Biochemist: Which surface of the target does the binder cover? The target is the putative serine protease inhibitor SAV_2156 from Streptomyces avermitilis, paired with a 79-residue minibinder.

Target sequence: AAHRVTPGNWLYVTVTTGDARSSHISRLLTCDPPHGHAHAARACEELAAADGDITRIPPKRTFCPMIYAPVTADAHGEWNGRHVEYRHAFGNACGLEGETGAVFALSEQASDGPTPGLRS

Starting binder: SSKELERRVREMIERIRREKGLEESPLSLQEKAMILHDAAEAELERIKESLSPAEQVEAEDIFRRAFLENVRVLERAHQ

In silico complex, binder last:
Amino acid sequence: AAHRVTPGNWLYVTVTTGDARSSHISRLLTCDPPHGHAHAARACEELAAADGDITRIPPKRTFCPMIYAPVTADAHGEWNGRHVEYRHAFGNACGLEGETGAVFALSEQASDGPTPGLRS
Amino acid sequence: SSKELERRVREMIERIRREKGLEESPLSLQEKAMILHDAAEAELERIKESLSPAEQVEAEDIFRRAFLENVRVLERAHQ
Repeated sequence: AAHRVTPGNWLYVTVTTGDARSSHISRLLTCDPPHGHAHAARACEELAAADGDITRIPPKRTFCPMIYAPVTADAHGEWNGRHVEYRHAFGNACGLEGETGAVFALSEQASDGPTPGLRS
Repeated sequence: SSKELERRVREMIERIRREKGLEESPLSLQEKAMILHDAAEAELERIKESLSPAEQVEAEDIFRRAFLENVRVLERAHQ
């Protein structure tokens, strides 16, 4: 058969707040082309620049409120043939965005729609 | 019940994976994950039509965990 396997660039991303029943949001992000969540194009750009390693995404120096509202970010997937696993807990969603950019900017259902401090 | 809802969602995802032949398919893991996700999410929406709001939240959580389990099955078959 003339089938071929092309390495994929995709992550199943989840944001969990401290209340697991009302705050789980997951999306299947695919790249090339970007698809799967509201900020997929930016997330794919940031991931490509970091070679799929979320820990290499440059943190932004953002001003975050000192509010404890913990969130956990999880990712599972593949980037150019490499298995990707990521899990990290943050003190609040502002910290998550500052550290990881658009990758976990998953949308309106968990965050009550637009949040100006989180949508840059 | 919660146990019955969990079985229903898990069996649905597993059934779609098998019916589409994803383990044997020559498609990339990315394409397999996308096909499984999209088909399973559409069926989850049908399941949710008969559920209370609390059960809908529970079904979404079960879906998240079960989807990842099924992707890991596909990953093993791919390697």

Structural biologist: It covers a face made mostly of strands. The binder's second helix lies against target Trp10, Tyr12, Leu28 and Thr30, while its third shares those aromatic rings and reaches target His24 and His76. All structures and changes in binding here come from computation, not measurement.

Biochemist: What does the first replacement, R72N, do?

Structural biologist: Binder Arg72, on the third helix, forms a salt bridge with target Glu85. Predicted binding is about the same, so the starting design stays. The binder shifts and Asn72 finds no lasting partner, which suggests the bridge is dispensable.

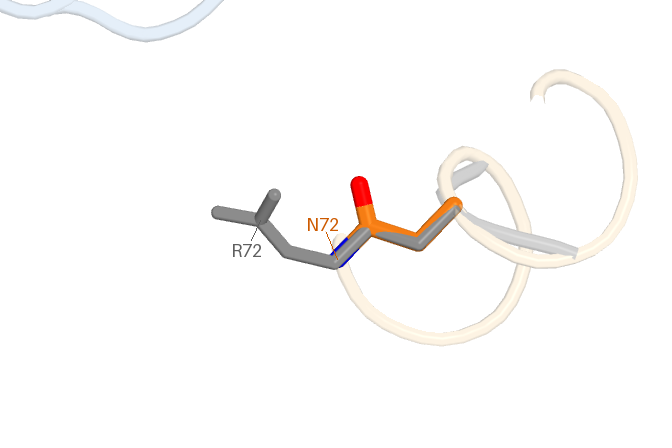
R72N, with the old binder laid onto the new pose, the old side chain gray and the new one orange; target residues, blue in close-ups, are too distant to appear here. Only one of the repeated predictions is pictured each time, with dashes for its possible hydrogen bonds; the text goes by what most predictions agree on, which may be fewer bonds.

Biochemist: And R64A, on the same helix?

Structural biologist: Arg64 rests against target Tyr12 and Thr14. Computed binding goes up, making this the best design so far. Ala64 still touches Tyr12, so perhaps a small side chain fits beside that ring more easily than a long, charged one.

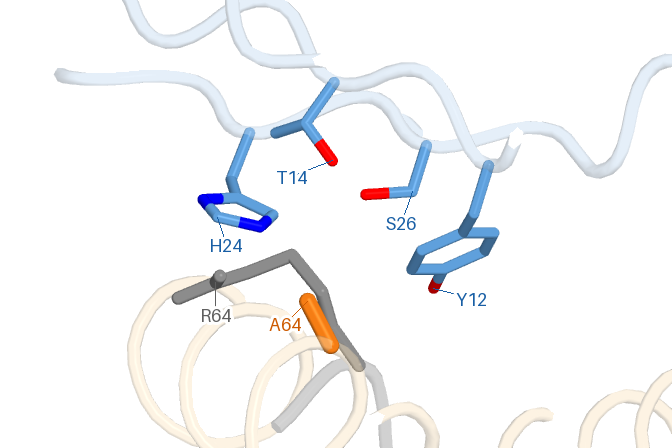
R64A with target Tyr12, Thr14, His24 and Ser26.

Biochemist: What about adding E31G/R65K/F67M/R72K?

Structural biologist: Binder Glu31, on the second helix, and Arg65, on the third, have no regular target partners. Phe67 lies against target Tyr12, and Arg72 now hydrogen-bonds to target His76 as well as pairing with Glu85. Predicted binding hardly changes, and the set is dropped. In a shifted pose, Lys65 meets target His24, Met67 meets Tyr12 and Lys72 meets His76, while binder His37 and Ala64 leave Tyr12. Gains and losses may cancel.

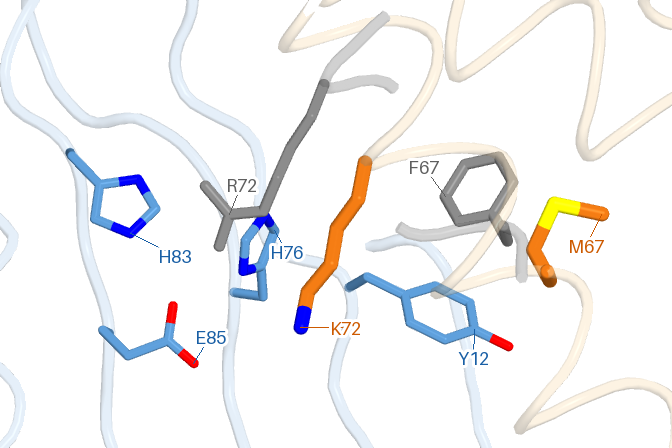
R72K and F67M with target Tyr12, His76, His83 and Glu85.

Biochemist: How does F67L fare?

Structural biologist: It removes the third-helix ring that meets target Tyr12. The result is a large predicted loss, so Phe67 stays. The binder cannot be placed reliably, which leaves its contacts uncertain. Branched leucine may be a poor substitute for a flat ring, but that is conjecture.

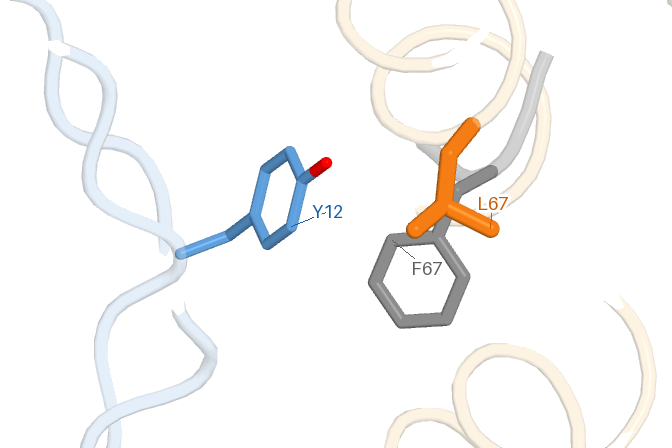
F67L with target Tyr12.

Biochemist: What happens with E31Y?

Structural biologist: Binder Glu31 makes no sustained contact with the target. Computed binding stays level, and the replacement is not kept. Tyr31 finds no partner either, so the added ring seems to go unused.

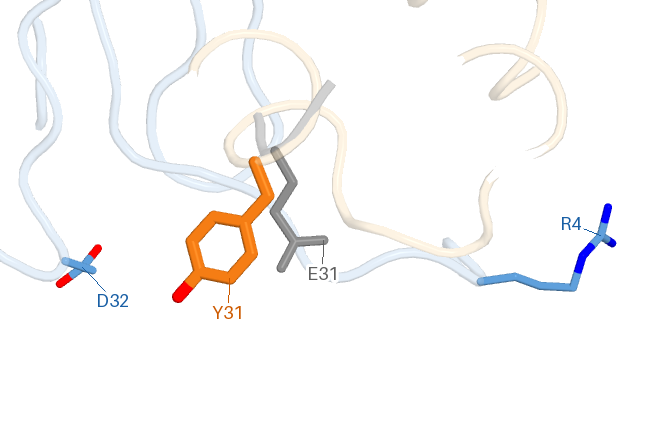
E31Y with target Arg4 and Asp32.

Biochemist: And F67M on its own?

Structural biologist: Again the starting point is Phe67 against target Tyr12. Predicted binding is much weaker, so the best design so far still carries only R64A. Met67 reaches Tyr12, but binder Leu68 loses that ring, and binder Met34 leaves target Leu28 and Thr30. New salt bridges to target Arg21 and Arg27 apparently cannot make up for the lost packing in this background.

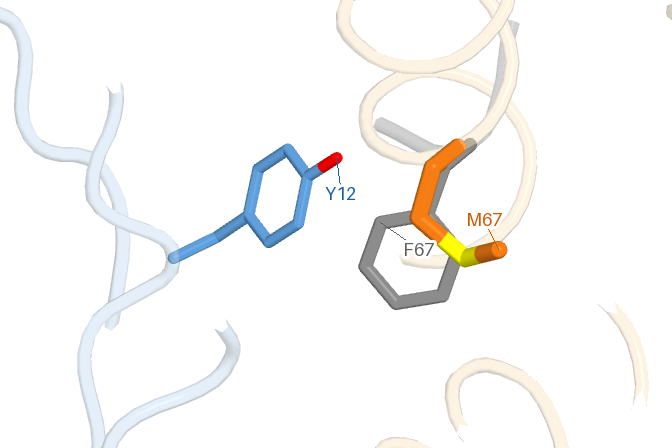
F67M with target Tyr12.

Biochemist: What comes of E31G/R65K/V71I/R72K?

Structural biologist: Val71, on the third helix, sits against target Trp10. Binder Glu31 and Arg65 lack steady partners, and Arg72 engages target His76 and Glu85. This step brings a large predicted gain, and all four replacements carry forward. Lys72 and binder Glu75 settle against His76. Ile71 only grazes Trp10 and His76, Lys65 brushes target His24, Gly31 stays clear, and Ala64 loses Tyr12. These modest changes do not explain the size of the gain.

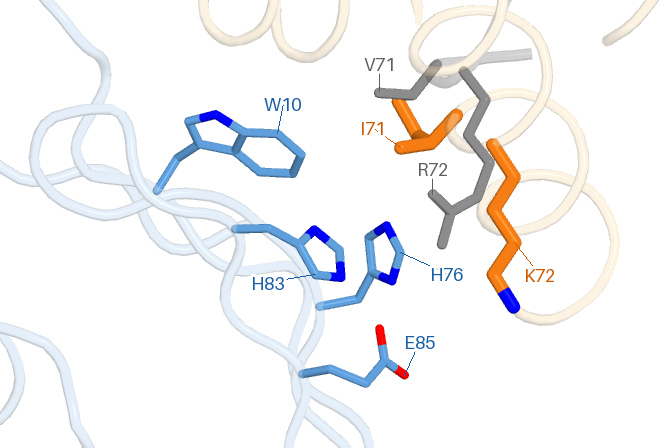
R72K and V71I with target Trp10, His76, His83 and Glu85.

Biochemist: What does F67M do in this background?

Structural biologist: Phe67 still leans on target Tyr12. This time predicted binding is essentially unchanged, and phenylalanine is retained. Met67 keeps the Tyr12 contact, and the earlier losses at binder Met34 and Leu68 do not recur, so tolerance of methionine seems to depend on the surrounding sequence. This variant also differs from the third step's only by V71I, yet its predicted binding is much stronger. That points to Ile71 as an important contributor, at least alongside these other replacements.

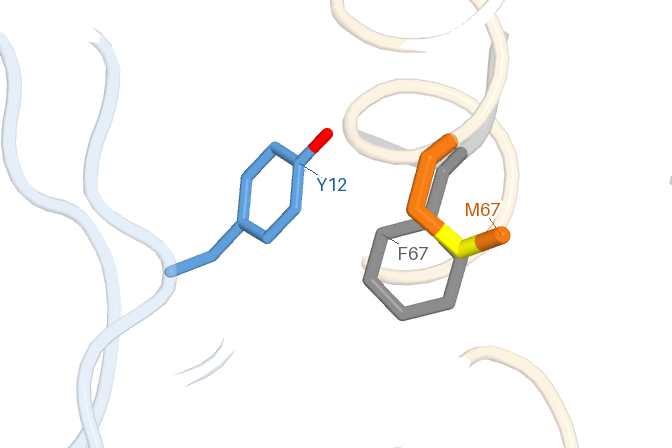
F67M beside target Tyr12.

Biochemist: What about A33V, on the second helix?

Structural biologist: Ala33 only just reaches target Trp10 and Leu28. The replacement is predicted to strengthen binding and joins the best design so far. Val33 nestles against both, probably filling a hydrophobic gap with its extra methyl groups. Target Tyr12 also gains packing from binder Ile71 and a hydrogen bond to the backbone of Ala64.

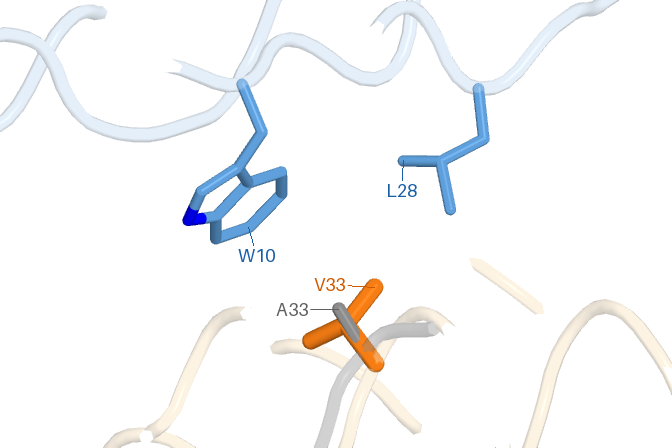
A33V with target Trp10 and Leu28.

Biochemist: And M12I in the binder?

Structural biologist: Met12 is on the first helix, with no persistent target contact. Computed binding holds steady, and methionine stays. Ile12 does not engage the target either. The bond between Ala64's backbone and target Tyr12 disappears, suggesting that it matters little.

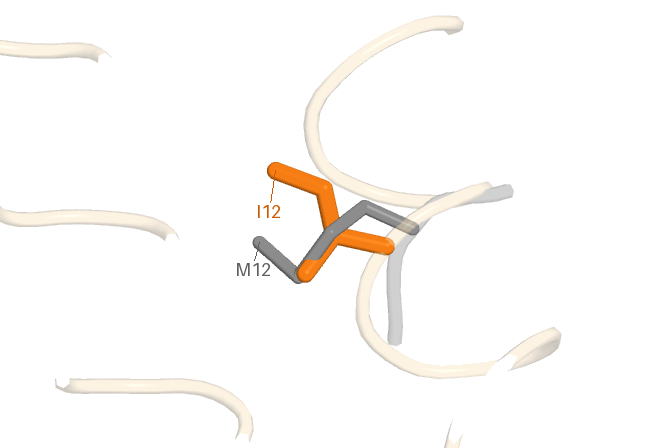
M12I, with no target residue near enough to draw.

Biochemist: How does S28N/L29A/V33L/I71W turn out?

Structural biologist: Binder Ser28 is a loop residue without a steady partner. Leu29, Val33 and Ile71 all touch target Trp10, and also meet target Glu78, Leu28 and Tyr12, respectively. Computed binding goes down sharply, and the set is discarded. The pose moves, with Asn28 brushing target Thr6 and Ala29 scarcely reaching its former partners. Leu33 and Trp71 keep Trp10 but lose Leu28 and Tyr12. Shrinking one side chain while enlarging two probably spoils the fit around Trp10, though no single replacement can be blamed.

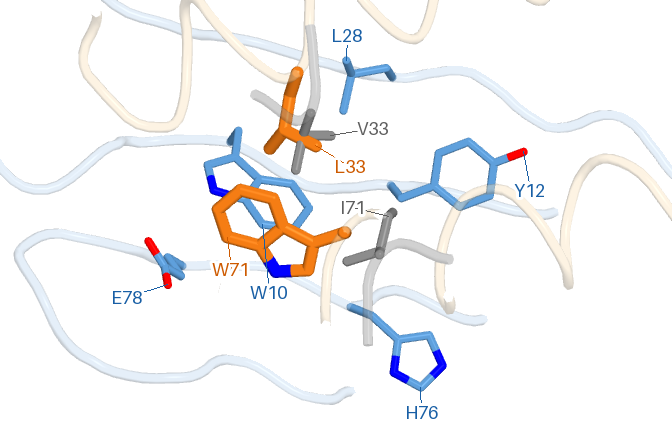
I71W and V33L with target Trp10, Tyr12, Leu28, His76 and Glu78.

Biochemist: What about K65F/L68F/E75L/H78T, along the third helix?

Structural biologist: Lys65 now lies against target His24, and Leu68 against target Tyr12 and His76. Glu75 touches and hydrogen-bonds to His76, while binder His78 has no regular partner. Predicted binding is far weaker, so none is kept. Phe68 retains leucine's partners, but Phe65 loses His24, Leu75 merely skims target His83, and Thr78 stays free. Binder Asp61 also loses its hold on the His24 side chain. The histidines may prefer polar neighbors, although this step cannot separate that from the added bulk at position 68.

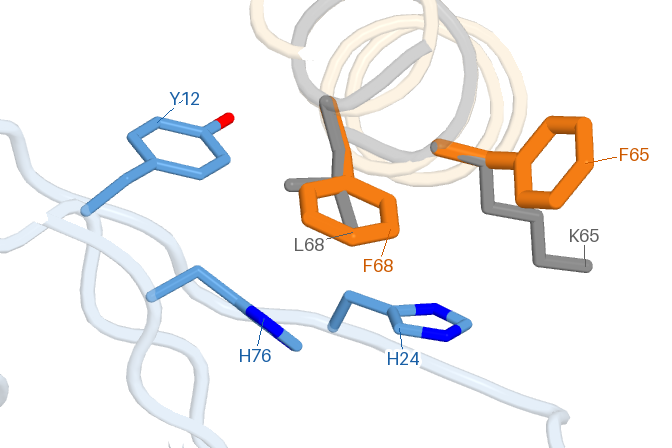
L68F and K65F with target Tyr12, His24 and His76.

Biochemist: And K65T alone?

Structural biologist: Lys65 rests on target His24. There is no appreciable predicted change, and lysine remains. The shorter Thr65 hardly reaches His24, and binder Asp61 lets go of that ring, while binder Leu27 and Ser28 pick up target Arg4. Either those His24 contacts contribute little or the new ones compensate.

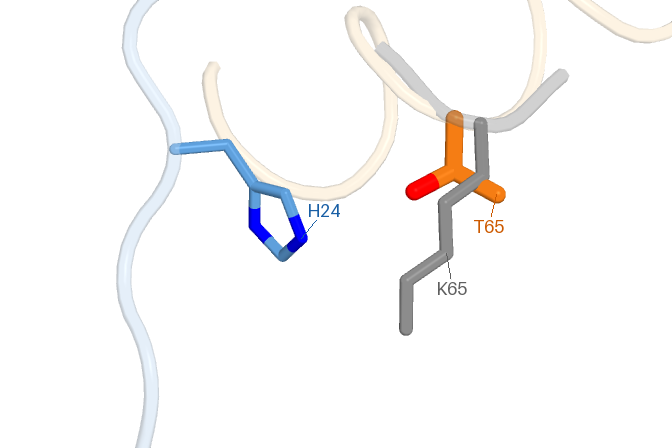
K65T with target His24.

Biochemist: What does F67W do?

Structural biologist: It enlarges the binder ring facing target Tyr12. This is predicted to weaken binding, so Phe67 stays. Trp67 reaches both Tyr12 and target Leu28, but binder Leu29 comes off Trp10 and Asp61 loses its hydrogen bonds to His24. The bigger ring may gain local contact at the expense of the wider fit.

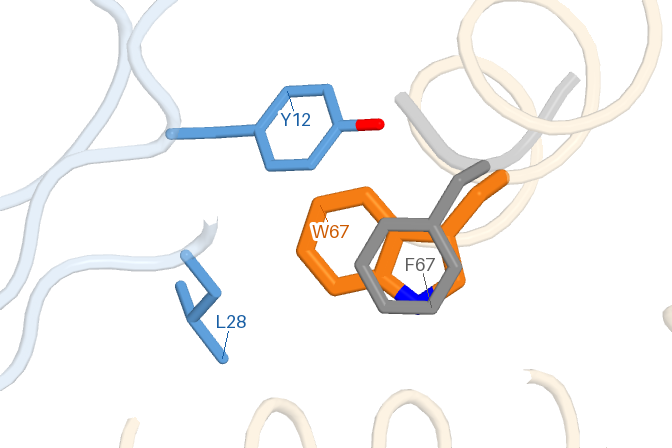
F67W with target Tyr12 and Leu28.

Biochemist: Which design comes out best overall?

Structural biologist: The one carrying E31G/A33V/R64A/R65K/V71I/R72K, whose predicted binding is much stronger than that of the starting design. Its interface is modelled with confidence.

Final binder: SSKELERRVREMIERIRREKGLEESPLSLQGKVMILHDAAEAELERIKESLSPAEQVEAEDIFAKAFLENIKVLERAHQ

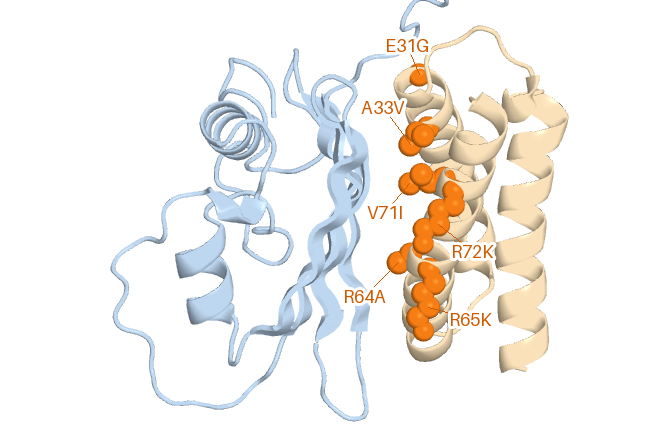
The whole final complex, with the target pale blue, the binder pale orange and side chains that differ from the start as orange spheres.

Biochemist: So what does this target want from a binder?

Structural biologist: The predictions favor well-sized hydrophobic side chains over target Trp10, Tyr12 and Leu28, supplied by binder Leu29, Val33, Met34, Phe67, Leu68 and Ile71. Modest enlargement to valine at 33 and isoleucine at 71 is favored, as is small alanine at 64. Phenylalanine is the most dependable choice at 67, where leucine and tryptophan bring predicted losses and methionine is tolerated only in some backgrounds.

Around that core, the favored design is polar. Binder Gln30 hydrogen-bonds to the backbone of target Asn9 and His37 rests on target Leu28, while Asp61 and Lys65 meet target His24, and Lys72 and Glu75 meet target His76. Their individual worth is less certain, and position 65 also accepts threonine. The predictions argue against reshaping several side chains around Trp10 at once, or making the histidine-facing edge broadly hydrophobic. They show no benefit from tyrosine at 31 or isoleucine at 12, binder positions that do not engage the target.